How does a protein grip a surface on which charged and oily side chains sit side by side? That is the problem posed by this largely helical site on a DUF211 domain-containing protein from Thermoprotei. Charged groups are costly to bury without a partner, while nonpolar ones need a close fit. The binder is a nanobody, whose binding loops are called CDR1, CDR2 and CDR3. All structures and binding effects described here are computed, not measured.

Target sequence: MIKRLVLDVLIPIKGPSIVDIAENLSRVKGVNAVNITVKEVDVETQNIIVVIEGENIDFGETRVLIEELGGVIHSVDQVVAGKKIVEVPREIYEEL

Starting nanobody: QVQLQESGGGLVQAGGSLKLSCTASGLTSPVIYMGWFRQIARKKREFVASIRVVLGDTNYLDSVKGRFIISRDDAKNTLYLQMNSLKPEDTAVYYCAAMPLKGDPGDTESYDYWGQGTQVTVSS

Modelled complex:
């Protein structure tokens, strides 16, 4: 049961906005919240970090919807699955 | 301003065919689904067919499956409904609709944009 996804996504400057992407992702079954943060902006593209939290998130539908909206998932940076969220311990986080 | 414009309705004999068109203009946001709905007087709009714009997935009302074909021309931003083997019970006003935010393709409340409708009348 996926509770959190953290995705590194590339989107074109011309196309759906991060607002469009966030609103659509929030409607995916199992999604409770979406945060999109711009990491880097280039002439033609934006690199964004997409954080999705919820209950039993459908990764397949999430991926498909991002791709429909013109995004390319560069990497899946974090997955939290199970009955509860386990955070990265402070000792490990500070070494990262 | 978003506008959907249906055309191609009319009077046809039972067993005949019609092709409906819907042109879209003024869309500033992506559209996830487009669909056709129909309404017999004083009844709720009934789902007929939908297409997932990018992926091409289609869904049909059971009673029209195999007779109606939904399709889309991306270059012309035009939605079509080919209606074959028409029956008197297919008589209705047909509406084109567009869904900018993900929802259930069979649910009228998931569609934000609607055309004015085109009358299809099938005589026995």
């Amino acid at each position: 049961m996926i509770k959190r996804l953290v995705l590194d996504v590339l989107i074109p400057i011309k196309g759906p906005s991060i607002v469009d992407i966030a609103e659509n992702l929030s409607r995916v079954k199992g999604v409770n919240a979406v945060n999109i943060t711009v990491k880097e902006v280039d002439v033609e593209t934006q690199n964004i970090i997409v954080v999705i939290e919820g209950e039993n998130i459908d990764f397949g539908e999430t991926r498909v919807l991002i791709e429909e909206l013109g995004g390319v998932i560069h990497s899946v940076d974090q997955v939290v699955a199970g009955k509860k969220i386990v955070e990265v311990p402070r000792e490990i986080y500070e070494e990262l | 301003q978003v506008q959907l414009q249906e055309s191609g309705g009319g009077l046809v004999q039972a067993g005949g065919s019609l092709k409906l068109s819907c042109t879209a203009s003024g869309l500033t946001s992506p559209v996830i689904y487009m669909g056709w709905f129909r309404q017999i007087a004083r009844k709720k709009r009934e789902f007929v067919a939908s297409i997932r714009v990018v992926l091409g997935d289609t869904n049909y009302l059971d009673s029209v499956k195999g007779r109606f074909i939904i399709s889309r021309d991306d270059a012309k931003n035009t939605l079509y409904l080919q209606m074959n083997s028409l029956k008197p019970e297919d008589t209705a006003v047909y509406y084109c609709a567009a869904m900018p935010l993900k929802g259930d393709p069979g649910d009228t409340e998931s569609y934000d944009y609607w055309g004015q409708g085109t009358q299809v009348t099938v005589s026995s």

Residues are numbered sequentially along each chain, not by an antibody scheme. Substitutions are always in the binder. Each trial modifies the best design so far, called the reference, which changes only where stated.

## Trial 1

Is the Lys102Leu variant likely to gain or lose affinity for the target?

Result: Likely to gain affinity, and it becomes the reference. The starting design has no reliable binding pose. Now Leu102, in CDR3, packs against the target's Arg27 and Val28, while its backbone hydrogen-bonds to Asn24 and Arg27. Leucine plausibly suits the valine and the arginine's hydrocarbon stem better than a positive charge does.

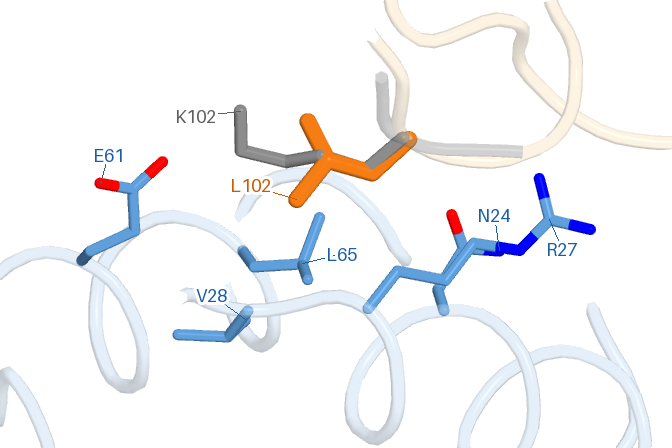
Lys102Leu, with the old side chain gray, the new one orange, and target residues including Asn24, Arg27 and Val28 blue. Dashes in these pictures mark polar contacts in a single prediction; the text goes by what most predictions agree on, which may be fewer bonds.

## Trial 2

If Pro30Leu + Leu101Pro went into the binder, would the complex be more or less stable?

Result: Much less stable, by prediction. In the reference, Pro30 of CDR1 rests on the target's Pro16 and Leu69, and Leu101 of CDR3 on Arg27. The variant has no dependable pose. Removing one proline and adding another could reshape either loop.

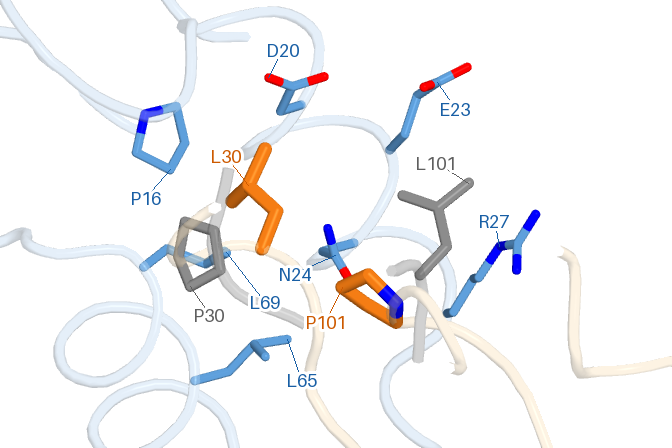
Pro30Leu + Leu101Pro laid onto the reference pose, near target Pro16, Arg27 and Leu69.

## Trial 3

How does Val54His change affinity for the target?

Result: Probably leaves it about unchanged, so Val54 stays. Both side chains at this CDR2 position pack against the target's Glu68, and histidine's polar ring finds no additional partner.

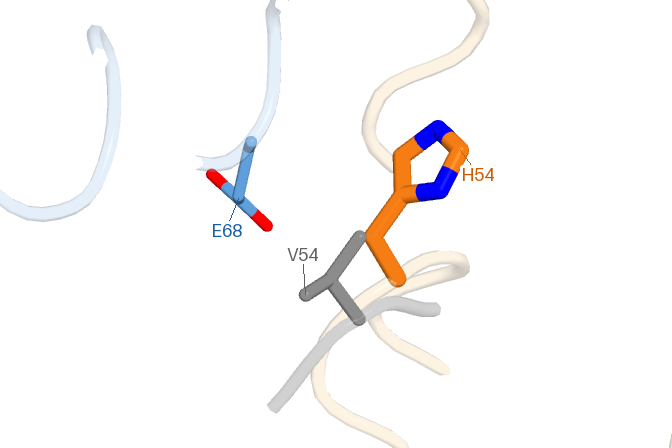
Val54His beside target Glu68.

## Trial 4

For Ser29Leu + Pro100Val, in which direction does binding move?

Result: Sharply upward in the prediction, and both substitutions enter the reference. In CDR1, Ser29 only grazes the target's Pro16 and Asp20, whereas Leu29 packs against both. In CDR3, Pro100 hardly reaches Asn24, but Val100 forms a backbone hydrogen bond to it. Added nonpolar surface and a backbone freed from proline's ring may both help.

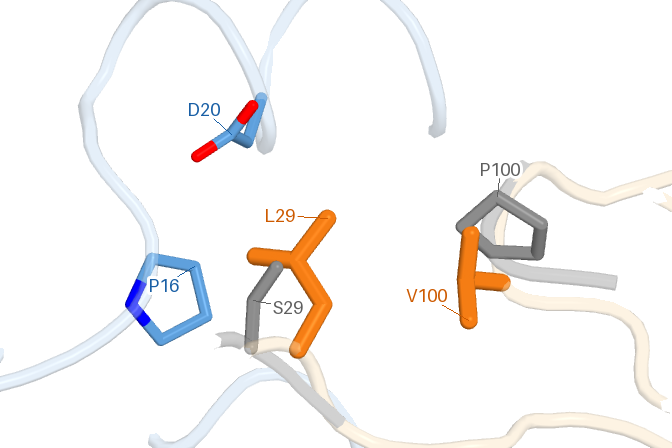
Ser29Leu + Pro100Val, with target Pro16 and Asp20.

## Trial 5

Is Leu29Ile + Arg52Trp likely to gain or lose affinity?

Result: Likely to lose a great deal. The binder's Arg52, in CDR2, forms salt bridges with the target's Glu61 and Glu68, which neutral tryptophan cannot do. Isoleucine may also fit Pro16 and Asp20 less well than Leu29. No convincing pose remains, and the blame cannot be divided.

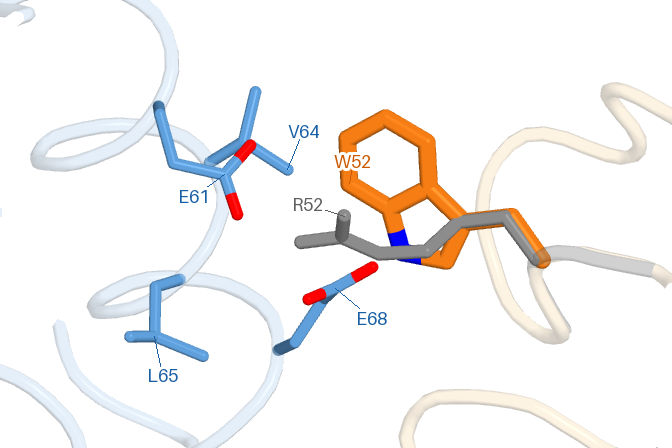
Arg52Trp laid onto the reference pose, near target Glu61 and Glu68.

## Trial 6

Would Leu101Ala + Leu102Ile make the complex more or less stable?

Result: Predicted to be far less stable. Leu101 covers the target's Glu23, Asn24 and Arg27, but alanine only brushes the last two. Ile102 adds packing on Asn24 yet loses Val28 and the backbone bond to Arg27. Both reach and branching may matter here.

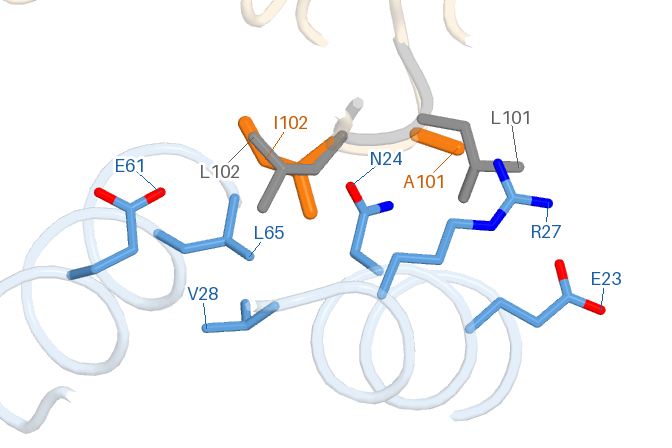
Leu101Ala + Leu102Ile, with target Glu23, Asn24, Arg27 and Val28.

## Trial 7

How does Leu55Phe + Val100Ala change affinity?

Result: Probably lowers it greatly. In CDR2, Phe55 keeps leucine's contact with the target's Val64 and adds Glu68. Ala100 retains the backbone bond to Asn24, although neighboring Leu101 loses Glu23. These modest shifts do not explain so large a drop.

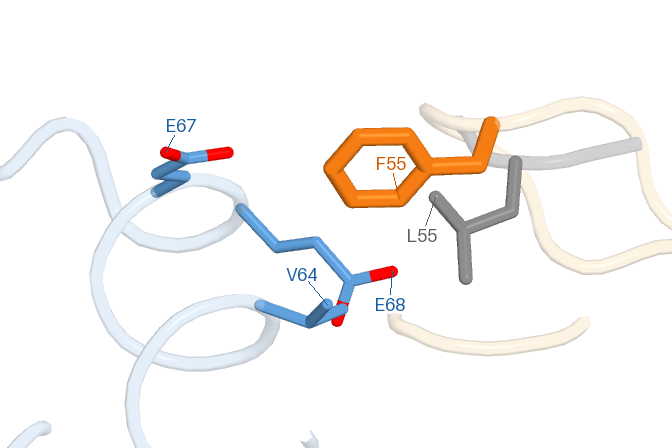
Leu55Phe near target Val64 and Glu68.

## Trial 8

Which way does binding shift with Leu29Phe + Val54Tyr?

Result: Downward, by prediction. Tyr54 keeps the target's Glu68 and adds packing and a hydrogen bond with Glu67, while the binder's Pro30 also reaches Glu68. However, Phe29 holds Pro16 without Asp20, and Leu102 loses Leu65. The larger rings may shift the binder at the expense of existing packing.

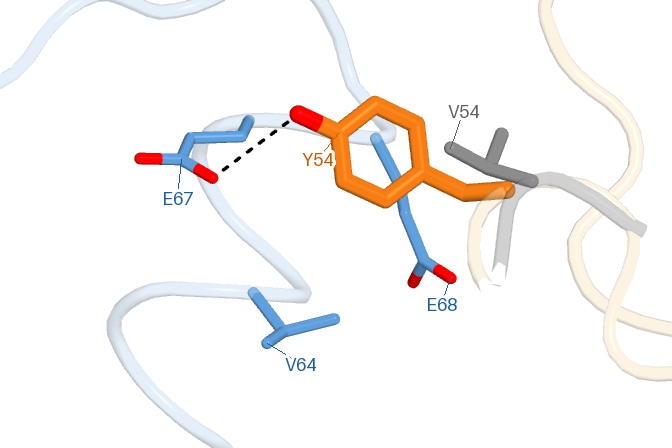
Val54Tyr near target Glu67 and Glu68.

## Trial 9

Should Leu101Ile + Leu102Phe gain or lose affinity?

Result: Likely to lose affinity. Ile101 keeps the target's Glu23 and Arg27 but leaves Asn24. Phe102 adds Glu61 to its packing but gives up the backbone bond to Arg27, and Val100 loses its bond to Asn24. Nonpolar character alone seems insufficient when the shapes disturb the backbone's fit.

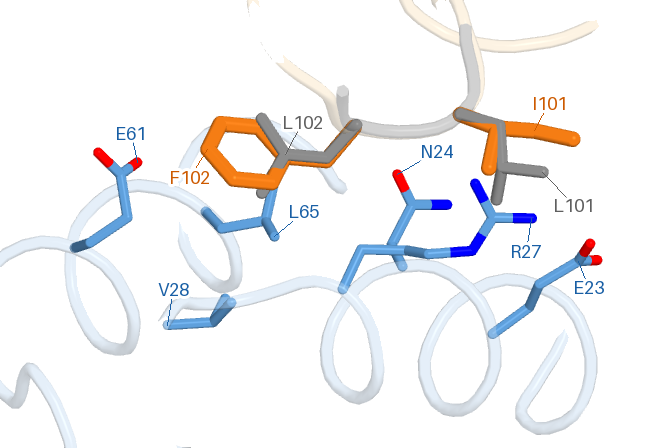
Leu101Ile + Leu102Phe, with target Asn24, Arg27 and Glu61.

## Trial 10

With Leu29Ala + Val54Ile, would the complex be more or less stable?

Result: Expected to be much less stable. Ile54 lies against the target's Glu68 just as valine does. Ala29 makes no lasting contact, abandoning Pro16 and Asp20. That lost packing is the likelier cause, though it is not tested separately.

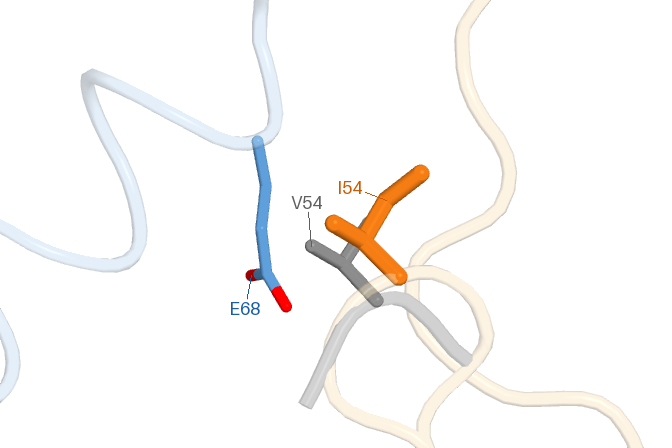
Val54Ile beside target Glu68.

## Trial 11

What does Val100Pro + Leu102Lys do to affinity?

Result: Probably lowers it severely. Both CDR3 positions return to their starting residues, and a credible pose disappears. In the reference, both hydrogen-bond through their backbones to the target's Asn24, and Leu102 packs on Arg27, Val28 and Leu65. Leu29 evidently cannot compensate.

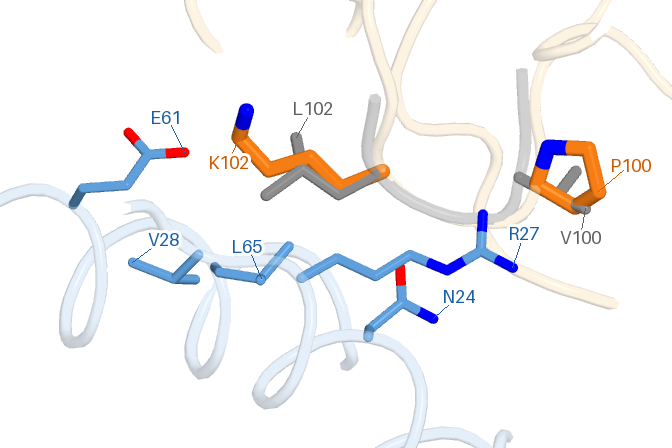
Val100Pro + Leu102Lys, with target Asn24, Arg27, Val28 and Leu65.

## Trial 12

For Leu102Lys alone, what is the direction of any change in binding?

Result: Predicted binding falls steeply. Lysine keeps the target's Leu65 and the backbone bond to Asn24, and even gains a salt bridge with Glu61. But it loses Val28 and both its packing and hydrogen bond with Arg27. The ion pair apparently cannot replace leucine's fit.

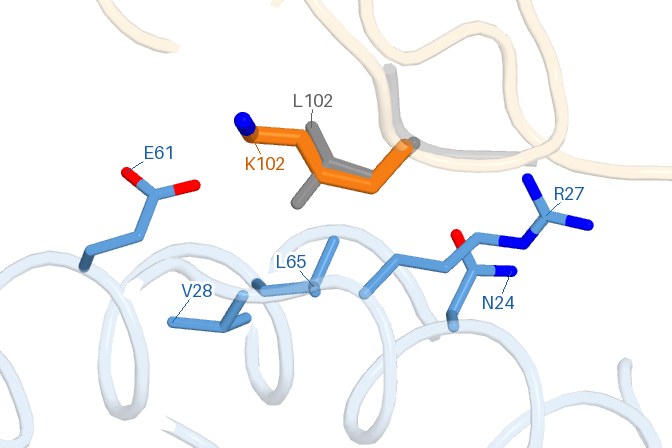
Leu102Lys among target Arg27, Val28, Glu61 and Leu65.

## Trial 13

Is Ile32Tyr likely to gain or lose affinity?

Result: Likely to lose heavily. Ile32, in CDR1, makes a nonpolar contact with the target's Leu65. With tyrosine, no trustworthy pose emerges, suggesting that a long ring with a polar tip does not fit this space.

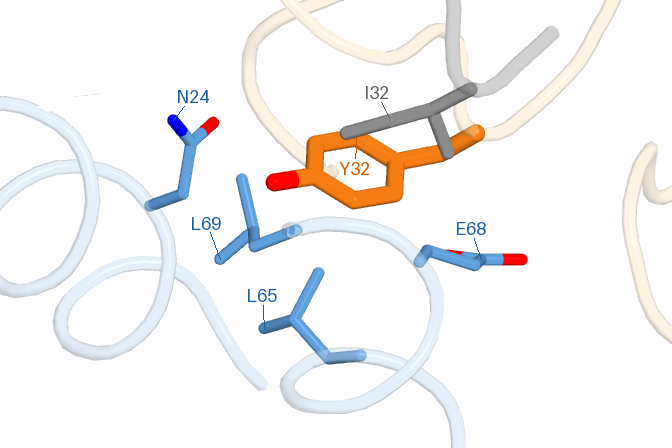
Ile32Tyr near target Asn24, Leu65 and Leu69.

## Trial 14

If the binder carried Val54Lys + Asp57Lys, would the complex be more or less stable?

Result: Far less stable, as modelled. Lys54 lies against the target's Glu67 and Glu68 without a salt bridge, and CDR2 position 57 makes no sustained contact before or after. Elsewhere, Pro30 trades Pro16 for Glu68, Leu101 gains Pro16 and Asp20, Ile32 loses Leu65, and Val100 loses its bond to Asn24. The added charge seems to displace the binder without finding a partner.

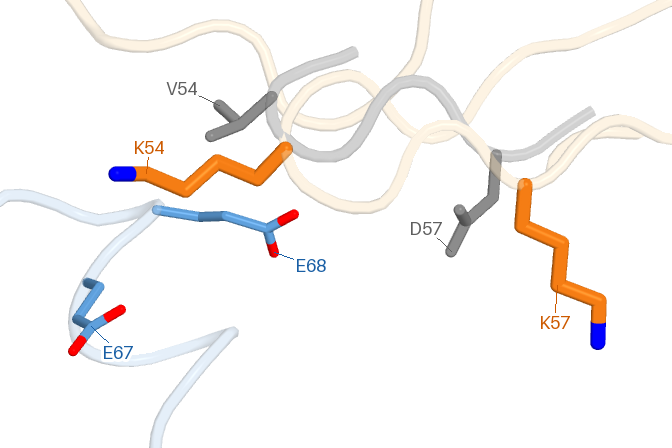
Val54Lys + Asp57Lys, with target Glu67 and Glu68.

## Trial 15

How does Val54His + Leu101Phe affect affinity?

Result: Probably raises it, and both substitutions join the reference. His54 preserves the packing on the target's Glu68. Phe101 covers Glu23, Asn24 and Arg27 as leucine does, and adds a backbone hydrogen bond to Arg27. Since Val54His alone makes little difference in an earlier design, the broad phenylalanine ring is the likelier contributor.

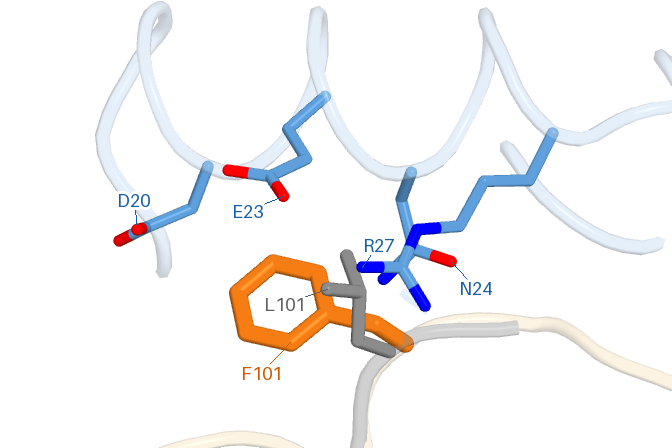
Leu101Phe against target Glu23, Asn24 and Arg27.

## Trial 16

In which direction does His54Tyr + Phe101Arg move binding?

Result: Strongly downward in the prediction, with no reliable pose. The reference has His54 on the target's Glu68 and Phe101 across Glu23, Asn24 and Arg27. Arginine would bring a positive charge close to Arg27, which may be unfavorable, but the bulkier Tyr54 could also contribute.

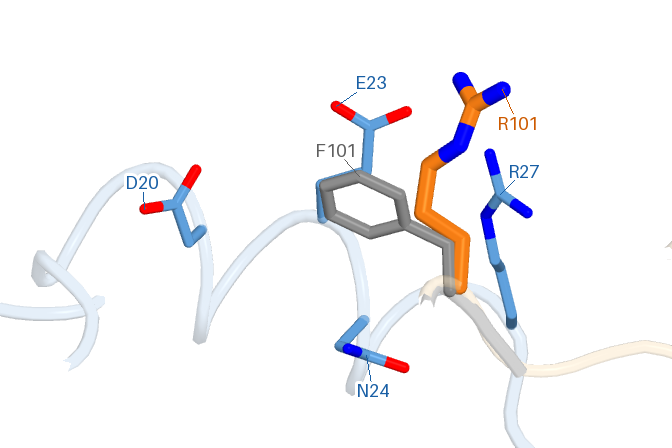
Phe101Arg laid onto the reference pose, near target Glu23, Asn24 and Arg27.

## Trial 17

Would Pro30Arg + Phe101Pro be expected to gain or lose affinity?

Result: Likely to lose substantially. Arg30 leaves the target's Pro16 and Leu69 for a salt bridge with Asp20, while Pro101 loses Asn24 and the backbone bond to Arg27. Leu29 drops Asp20, Ile32 moves from Leu65 to Leu69, and Arg52 loses its bridge to Glu61, although Leu55 gains Glu68. One new ion pair seems poor compensation for this rearrangement.

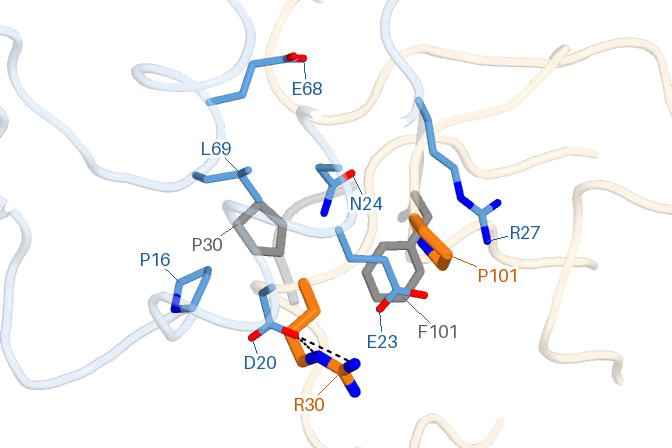
Pro30Arg + Phe101Pro, with target Pro16, Asp20, Asn24, Arg27 and Leu69.

## Trial 18

Would Phe101Ile + Leu102Lys leave the complex more or less stable?

Result: Less stable, by prediction. Ile101 gives up the target's Asn24 and the backbone bond to Arg27. Lys102 again pairs with Glu61 and keeps Leu65, this time retaining its packing on Arg27, but still loses Val28. Lost packing again appears to outweigh the salt bridge.

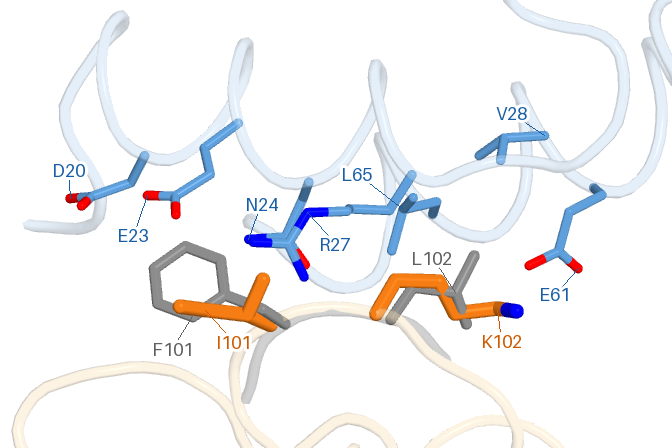
Phe101Ile + Leu102Lys, with target Asn24, Arg27, Val28 and Glu61.

## Trial 19

How does Leu102Glu change affinity?

Result: Probably lowers it drastically, and no dependable pose is found. In this reference, Leu102 packs on the target's Arg27, Val28, Glu61 and Leu65. Glutamate might in principle pair with Arg27, but it would also put a negative charge beside Glu61 and two nonpolar residues. Neither charge appears to suit this position.

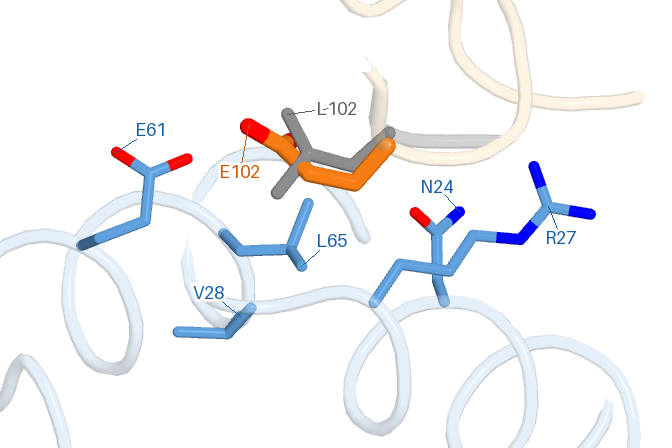
Leu102Glu laid onto the reference pose, among target Arg27, Val28, Glu61 and Leu65.

## What the target wants

The best design is that of trial 15, carrying Ser29Leu + Val54His + Pro100Val + Leu101Phe + Lys102Leu. It has a confidently modelled interface and is predicted to bind far better than the start.

Final nanobody: QVQLQESGGGLVQAGGSLKLSCTASGLTLPVIYMGWFRQIARKKREFVASIRVHLGDTNYLDSVKGRFIISRDDAKNTLYLQMNSLKPEDTAVYYCAAMVFLGDPGDTESYDYWGQGTQVTVSS

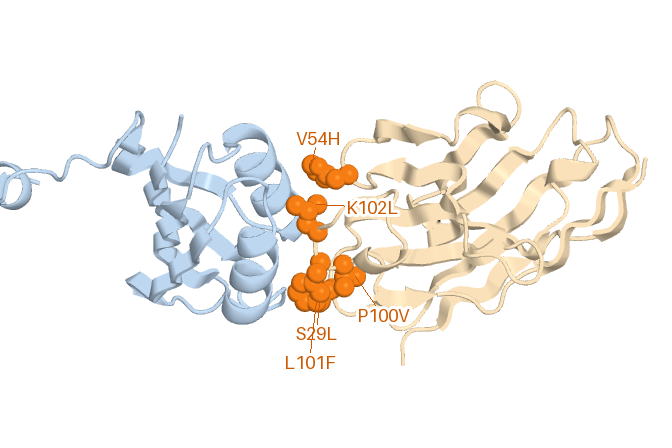
The final complex, with the target pale blue, the binder pale orange, and side chains that differ from the start as orange spheres.

The predictions favor close nonpolar packing supported by backbone hydrogen bonds. In CDR3, they favor valine at 100, a broad phenylalanine ring at 101 over the target's Glu23, Asn24 and Arg27, and leucine at 102 against Val28 and Leu65. The backbone of this stretch bonds to Asn24 and Arg27.

In CDR1, they favor Leu29 against the target's Pro16 and Asp20, Pro30 against Pro16 and Leu69, and Ile32 against Leu65. In CDR2, the binder's Arg52 supplies the useful charge, bridging Glu61 and Glu68, while Leu55 covers Val64 and position 54 accepts valine or histidine.

The clearest things to avoid are either charge at 102 and tyrosine at 32, each tested alone. Evidence from paired substitutions also argues against alanine at 29 or 101, proline at 100 or 101, and trading established packing for a new salt bridge.